Editing a minibinder against a WcaF family acetyltransferase

The starting design is a 63-residue minibinder that rests on a mostly helical, hydrophobic patch of a bacterial WcaF family extracellular polysaccharide biosynthesis acetyltransferase. All structures and effects on binding described here are computed, not measured.

Target sequence: MKYQDLSKFSVPANFRGKNVFIVQLWWIVQATIFRLSPQFMYGFRAKLLRLFGAKIGHNVLIRNTAIITYPWKLEIGNNTWVGDDSVIYNLDDVFIGSNVAIAHRVYLCTGLHDTTKLTFDIQAKPIHIKDQTWLANDIFVGPGLTVGFGTVIGARSTVLHDMPDGMICYGYPCVPVKQRTIINDSTASV

Starting design: SIRRTKAELFRVARLIKRVYKAQGNLDDEDFTLFVRAFIIMFGGFDPDDPELVEELKAFFRSQ

Here is the predicted structure of the unmutated complex.
């Protein structure tokens, strides 16, 4: 029984969404002036991503060791953080909202393969990280998934299904555990 | 040396020109992106300066 024949694998036409020269240019730019930029130069890194087609809002803090596969397939809202060594593996679109905290070593994975085919066909499905979420350290988010508005994903979690709004979620596999709550002591009258 | 002189910018562009020509044709949008990225990587010049961008585009296209 033969399960895979990688000699028959091919990348679909226009899969990357840009000419191969531009893809290579981004790889060089990211490996050099993006990664080596002084950390405080958040505006410079956002401007580089916008030059390469990303839609980046205001006050976005992307650390210099973050890895972004295709900037032209990335949207990020306002006031969002992307921590050290996080990977936006965006073979398909990644949409990250506003006021999102993406911590360190977070992996957003849009890529997969069809394991039912000998050709191991590459596929990609988009990821949505909704507004006001916190993705803690060392988590994985699988392809085609949505992390709902205001949700927290606990450290080292593996997200393999959509996560609902307003929840604290964690584990392997990641599941909703309890509702996220907000305490505003400055407005308490009691 | 000061990497901010126009002469040095074009000297580095000459070194890169062979790599660009080996890649074949870019459409105008991607070619402009390439030129602006080159200006940013060199430093000291405005990547939005239309005169500089067009001058470099002509240089990269020349023999």

Binder Tyr20 and Gln23 in helix 1, with Leu26 in the following loop, gather around target Phe21. Helix 2 supplies most other contacts, from Asp30 beside target Lys18 to Met41 against target Val29 and Ile33. Edits always refer to the binder, and each variant is made from the incumbent, the best design so far.

The first variant is p.Asp30Ser + p.Leu33Gln. Asp30 forms a salt bridge with target Lys18 and touches target Ile22, while Leu33 lies against target Ile22 and Phe52. The variant ranks lower and cannot be placed reliably on the target. Losing the charge pair, the hydrophobic contact or both may be responsible.

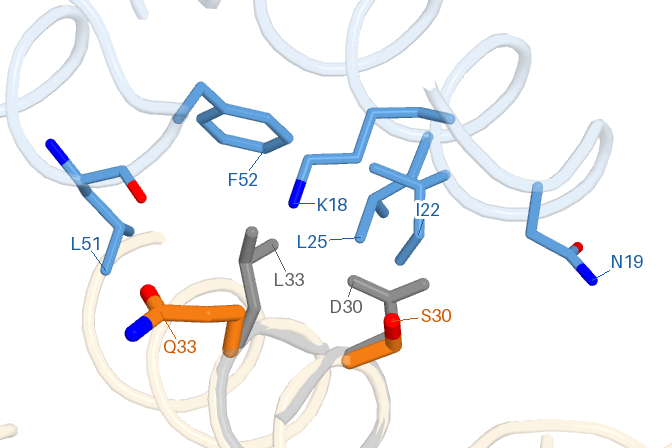
Binder p.Leu33Gln + p.Asp30Ser overlaid on the earlier pose near target Lys18, Ile22 and Phe52, with old side chains gray, new ones orange and target residues blue. Dashes in these pictures mark polar contacts in a single prediction; the text follows the consensus of the predictions, so the two can differ.

In p.Gln23Ile + p.Asp30Glu + p.Met41Tyr, the old residues meet target Phe21, Lys18 and Ile22, and Val29 and Ile33, respectively. Predicted affinity is lower, and the pose is uncertain. Glutamate keeps the charge, so its extra length or either of the other edits could be the cause.

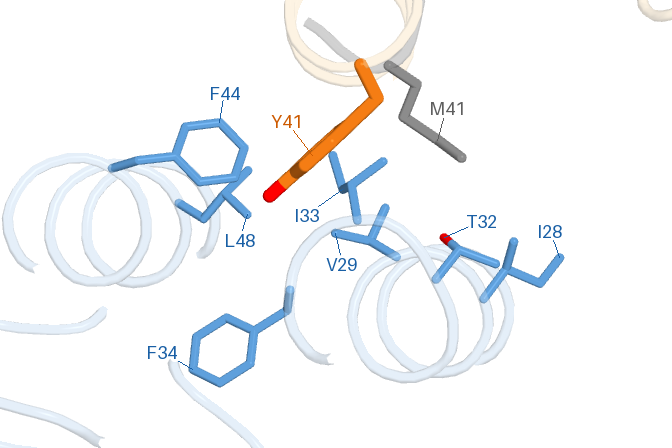
Binder p.Met41Tyr overlaid on the earlier pose near target Val29, Thr32 and Ile33.

The variant p.Gln23Tyr + p.Leu26Phe + p.Asp30Glu again lengthens the partner of target Lys18, and puts rings where Gln23 meets target Phe21 and Leu26 meets target Asn19 and Phe21. It ranks lower, with no dependable pose. The rings may crowd this corner, though the glutamate is also a suspect.

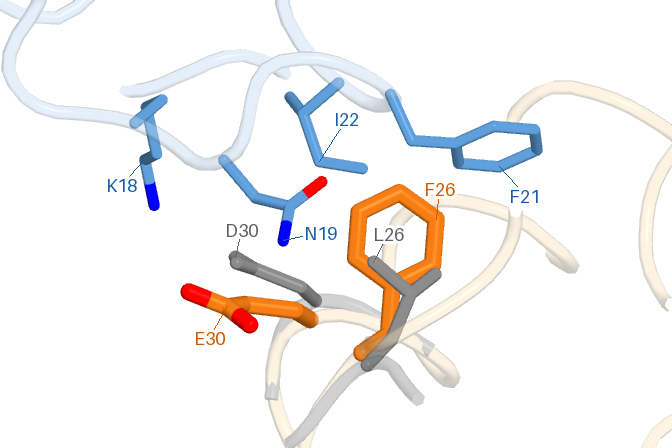
Binder p.Leu26Phe + p.Asp30Glu overlaid on the earlier pose near target Lys18, Asn19 and Phe21.

The edit p.Ala37Ile enlarges a helix 2 residue that touches target Phe52. It is predicted to strengthen binding greatly, and the variant becomes the incumbent. Ile37 reaches target Leu25 and Val29 as well as Phe52, probably filling hydrophobic space that a methyl group leaves open. This apparently outweighs the contacts that binder Arg36, Ile40 and Met41 lose with target Leu51, Leu48 and Val29, respectively.

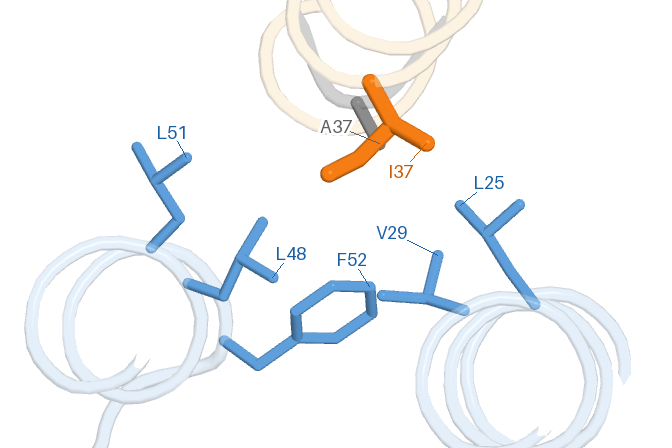
Binder p.Ala37Ile with target Leu25, Val29 and Phe52.

Next comes p.Leu33Val + p.Arg36Met. Leu33 now rests on target Ile22, Leu51 and Phe52, while Arg36 only grazes that Leu51. The variant ranks far lower, and its placement is unclear. Valine is shorter than leucine and less favorable in a helix, which may matter, but its effect cannot be separated from losing the arginine.

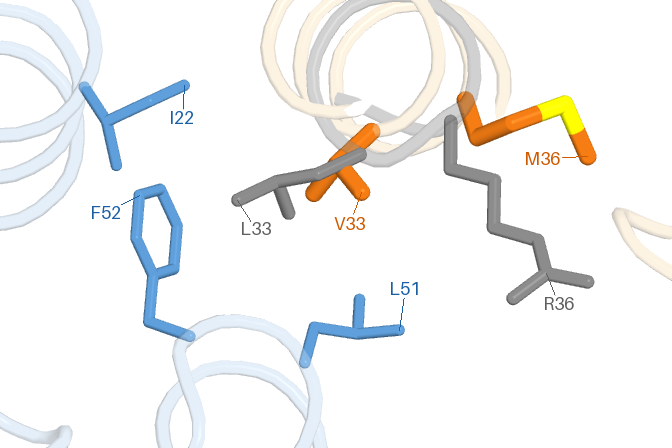
Binder p.Leu33Val + p.Arg36Met overlaid on the earlier pose near target Ile22, Leu51 and Phe52.

The variant p.Leu33Thr + p.Pro47Glu changes the same leucine and a loop proline that just reaches target Lys47. Predicted affinity is higher, and both edits are carried forward. Thr33 hydrogen bonds to the backbone of target Leu51 and stays against target Phe52, while Glu47 lies along target Lys47 and forms a salt bridge with it. Either polar contact could explain the gain.

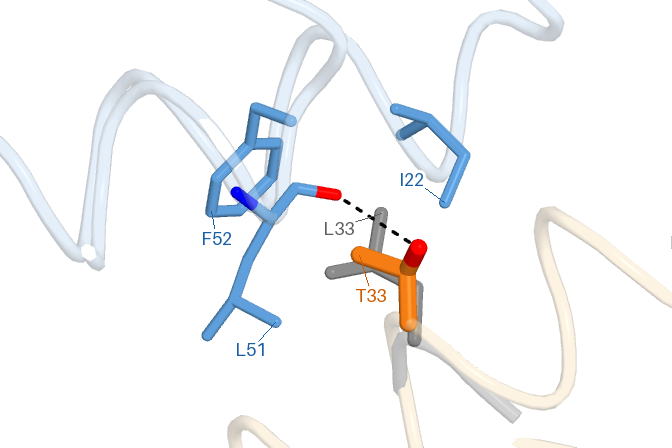
Binder p.Leu33Thr with target Ile22, Leu51 and Phe52.

With p.Leu26Arg + p.Phe34Trp + p.Asp48Pro, the edits span the interface. Leu26 covers target Asn19, Phe21 and Ile22, Phe34 meets target Phe21 and Leu25, and Asp48 pairs with target Lys47. The variant ranks far lower and yields no trustworthy pose. A charge on a nonpolar surface, an oversized ring and a lost salt bridge are all plausible costs.

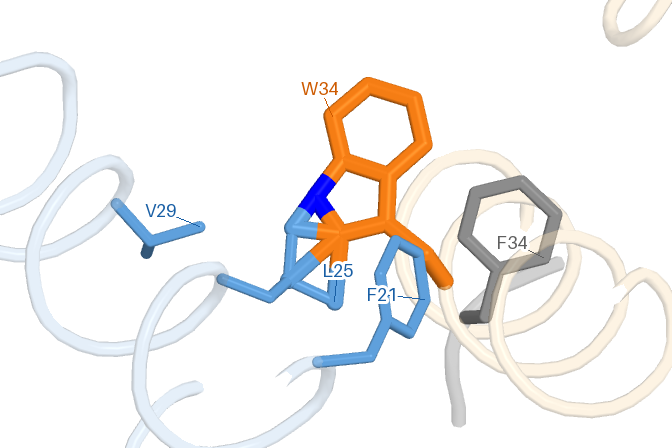
Binder p.Phe34Trp with target Phe21, Leu25 and Val29.

The edits p.Arg3His + p.Arg14Glu + p.Asp28Glu affect residues with no persistent target contact. Predicted affinity is about the same, and the incumbent stays. The new side chains do not engage the target either, which probably explains the indifference.

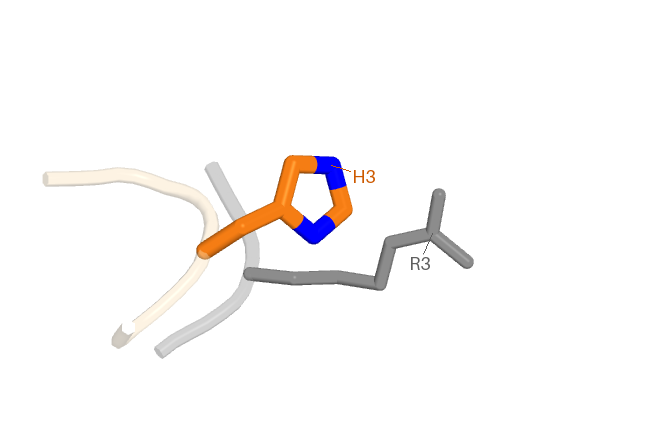
Binder p.Arg3His, with no target residue close enough to draw.

In p.Asp30His + p.Arg36Lys + p.Ile37Asn, all the edits fall in helix 2. Asp30 pairs with target Lys18, Arg36 touches target Leu51 near the like charge of target Lys47, and Ile37 sits among target Leu25, Val29 and Phe52. The combination is predicted to weaken binding greatly, and no reliable pose emerges. Polar asparagine probably suits that hydrophobic site poorly, and removing the acid may add to the cost.

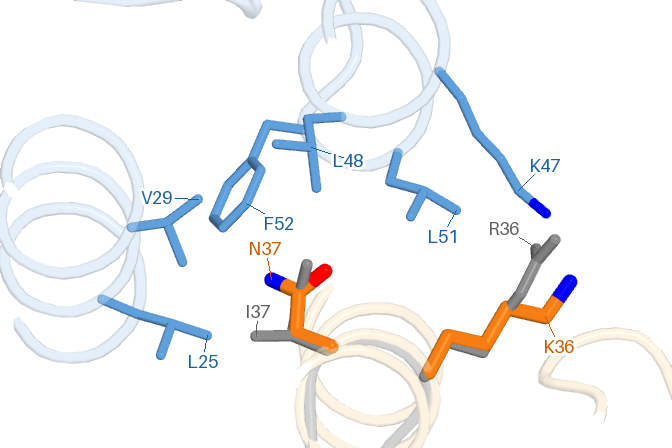
Binder p.Ile37Asn + p.Arg36Lys overlaid on the earlier pose near target Leu25, Val29, Lys47 and Phe52.

The variant p.Val12Ala + p.Asn25Pro + p.Thr32Asp alters peripheral residues, of which only Asn25 brushes the target, at Asn19. It ranks higher and becomes the incumbent. None of the new residues holds a target contact, so direct interactions do not explain the gain. Binder Arg36 is no longer close to target Lys47, which may ease repulsion, and proline may steady the loop.

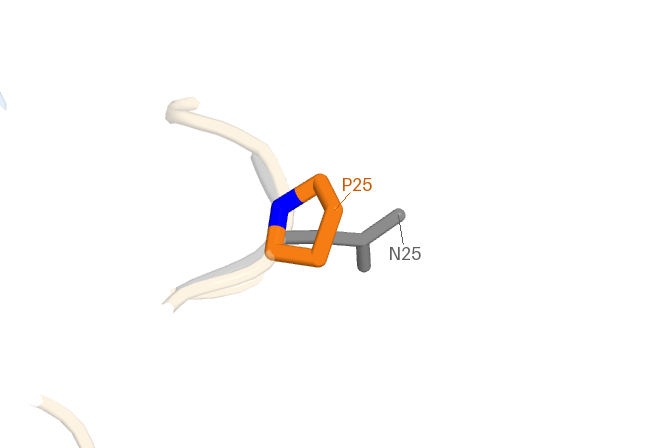
Binder p.Asn25Pro, with no target residue near enough to show.

The combination p.Thr33Leu + p.Ile37Ala + p.Ile39Leu restores two starting residues and changes one outside the interface. Thr33 bonds to the backbone of target Leu51, and Ile37 meets target Leu25, Val29 and Phe52. Predicted affinity is far lower. Leu33 touches target Ile22, Leu51 and Phe52 but lacks the hydrogen bond, while Ala37 no longer reaches target Val29. Added contacts from binder Ile40 and Met41 apparently fail to compensate.

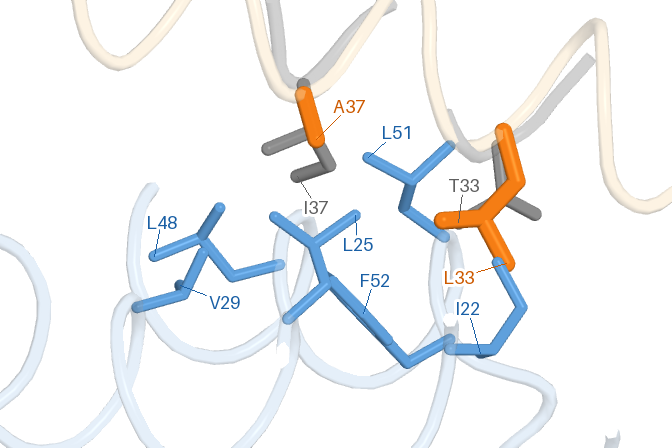
Binder p.Ile37Ala + p.Thr33Leu with target Leu25, Val29, Leu51 and Phe52.

The variant p.Thr33Leu + p.Glu47Pro reverts the residues that engage the backbone of target Leu51 and the charge of target Lys47. It ranks far lower. Leu33 returns to its hydrophobic contacts, Pro47 only skims the lysine, and binder Arg36 leaves target Leu51, although binder Met41 gains target Ile33. This supports the value of the polar pair without showing which member matters more.

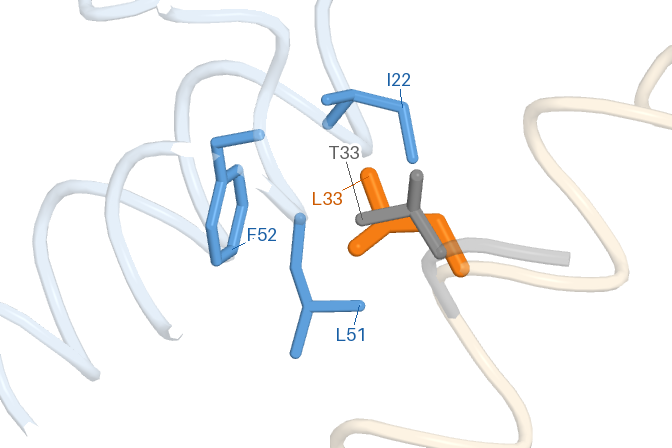
Binder p.Thr33Leu with target Ile22, Leu51 and Phe52.

In p.Leu26Gln + p.Glu29Lys + p.Asp48Pro, the old leucine covers target Asn19, Phe21 and Ile22, the glutamate grazes target Lys18, and the aspartate pairs with target Lys47. These edits are predicted to weaken binding sharply. None of the replacements keeps a steady contact. Nearby, binder Pro25 settles against target Phe21 and Ile22 as binder Gln23 loses Phe21. Lost leucine packing and less favorable charges near the target's lysines probably contribute.

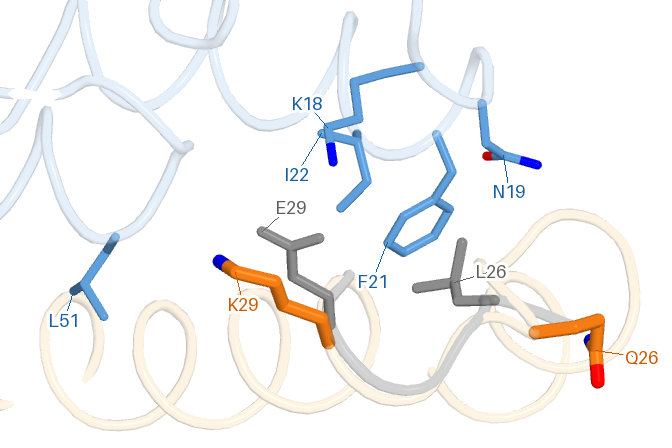
Binder p.Leu26Gln + p.Glu29Lys with target Lys18, Asn19, Phe21 and Ile22.

The variant p.Asp30Ala + p.Ile40Leu + p.Met41Leu replaces the partner of target Lys18, an isoleucine on target Phe44, and a methionine lightly touching target Ile28, Val29, Thr32 and Ile33. Predicted affinity is far lower, with the pose unresolved. Removing the salt bridge is a likely cause, though the leucines may also fit less well.

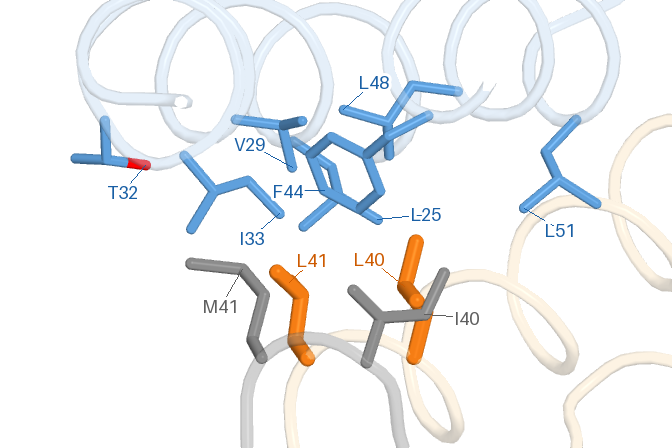
Binder p.Ile40Leu + p.Met41Leu with target Val29, Ile33 and Phe44.

On its own, p.Asp28Glu lengthens a helix 2 acid that has no lasting target contact. The variant ranks about level with the incumbent and is not kept. Glu28 retains the charge and also finds no partner on the target, so presumably little changes.

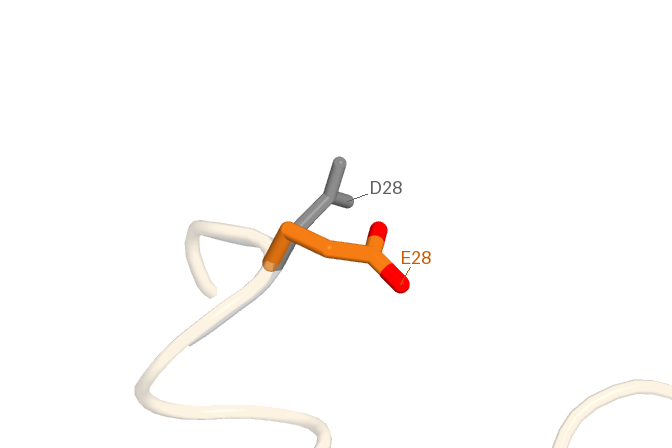
Binder p.Asp28Glu, with no target residue within drawing distance.

The variant p.Leu26Met + p.Glu29Leu changes the leucine over target Asn19, Phe21 and Ile22 and the acid at the edge of target Lys18. It ranks lower. Met26 retains only target Phe21 and Leu29 makes no stable contact, though binder Met41 gains target Ile33. Flexible methionine may cover the patch less well than branched leucine, and losing a negative charge near the lysine may also count.

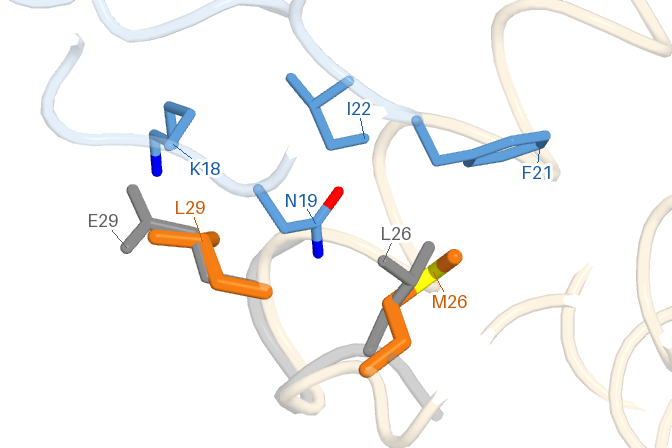
Binder p.Leu26Met + p.Glu29Leu with target Lys18, Asn19, Phe21 and Ile22.

The best design overall carries p.Val12Ala + p.Asn25Pro + p.Thr32Asp + p.Leu33Thr + p.Ala37Ile + p.Pro47Glu. It ranks far higher than the start, and its interface is predicted with confidence.

Final design: SIRRTKAELFRAARLIKRVYKAQGPLDDEDFDTFVRIFIIMFGGFDEDDPELVEELKAFFRSQ

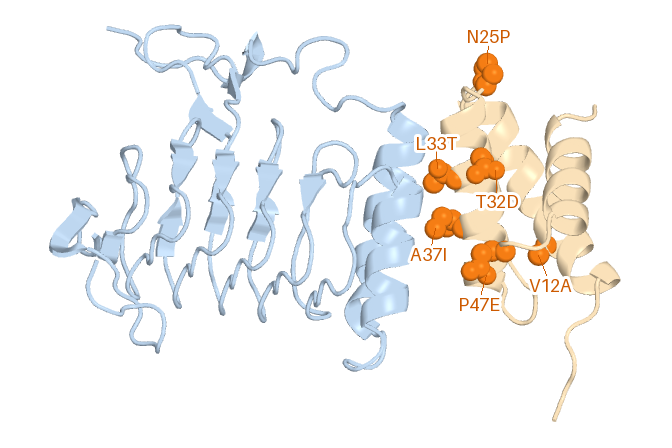
The final complex, with the target pale blue, the binder pale orange and side chains that differ from the start as orange spheres.

The predictions favor a binder that fills the target's hydrophobic patch and pairs acids with the lysines around it. The clearest single preference is isoleucine over alanine at binder position 37, against target Leu25, Val29 and Phe52. Binder Gln23, Leu26 and Phe34 surround target Phe21, while binder Arg36 and Ile40 cover target Leu51 and Phe44. At the rim, the favored binder residues are Asp30 for target Lys18, Glu47 and Asp48 for target Lys47, and Thr33, whose hydroxyl can reach the backbone of target Leu51.

The predictions argue against a small or polar residue at binder position 37, replacing Leu26, removing the rim acids or Thr33, and even lengthening Asp30 to glutamate. Larger aromatic residues at positions 23, 34 and 41 also appear only in lower-ranking variants. Most of these cautions rest on combined edits, so the share of each position remains uncertain.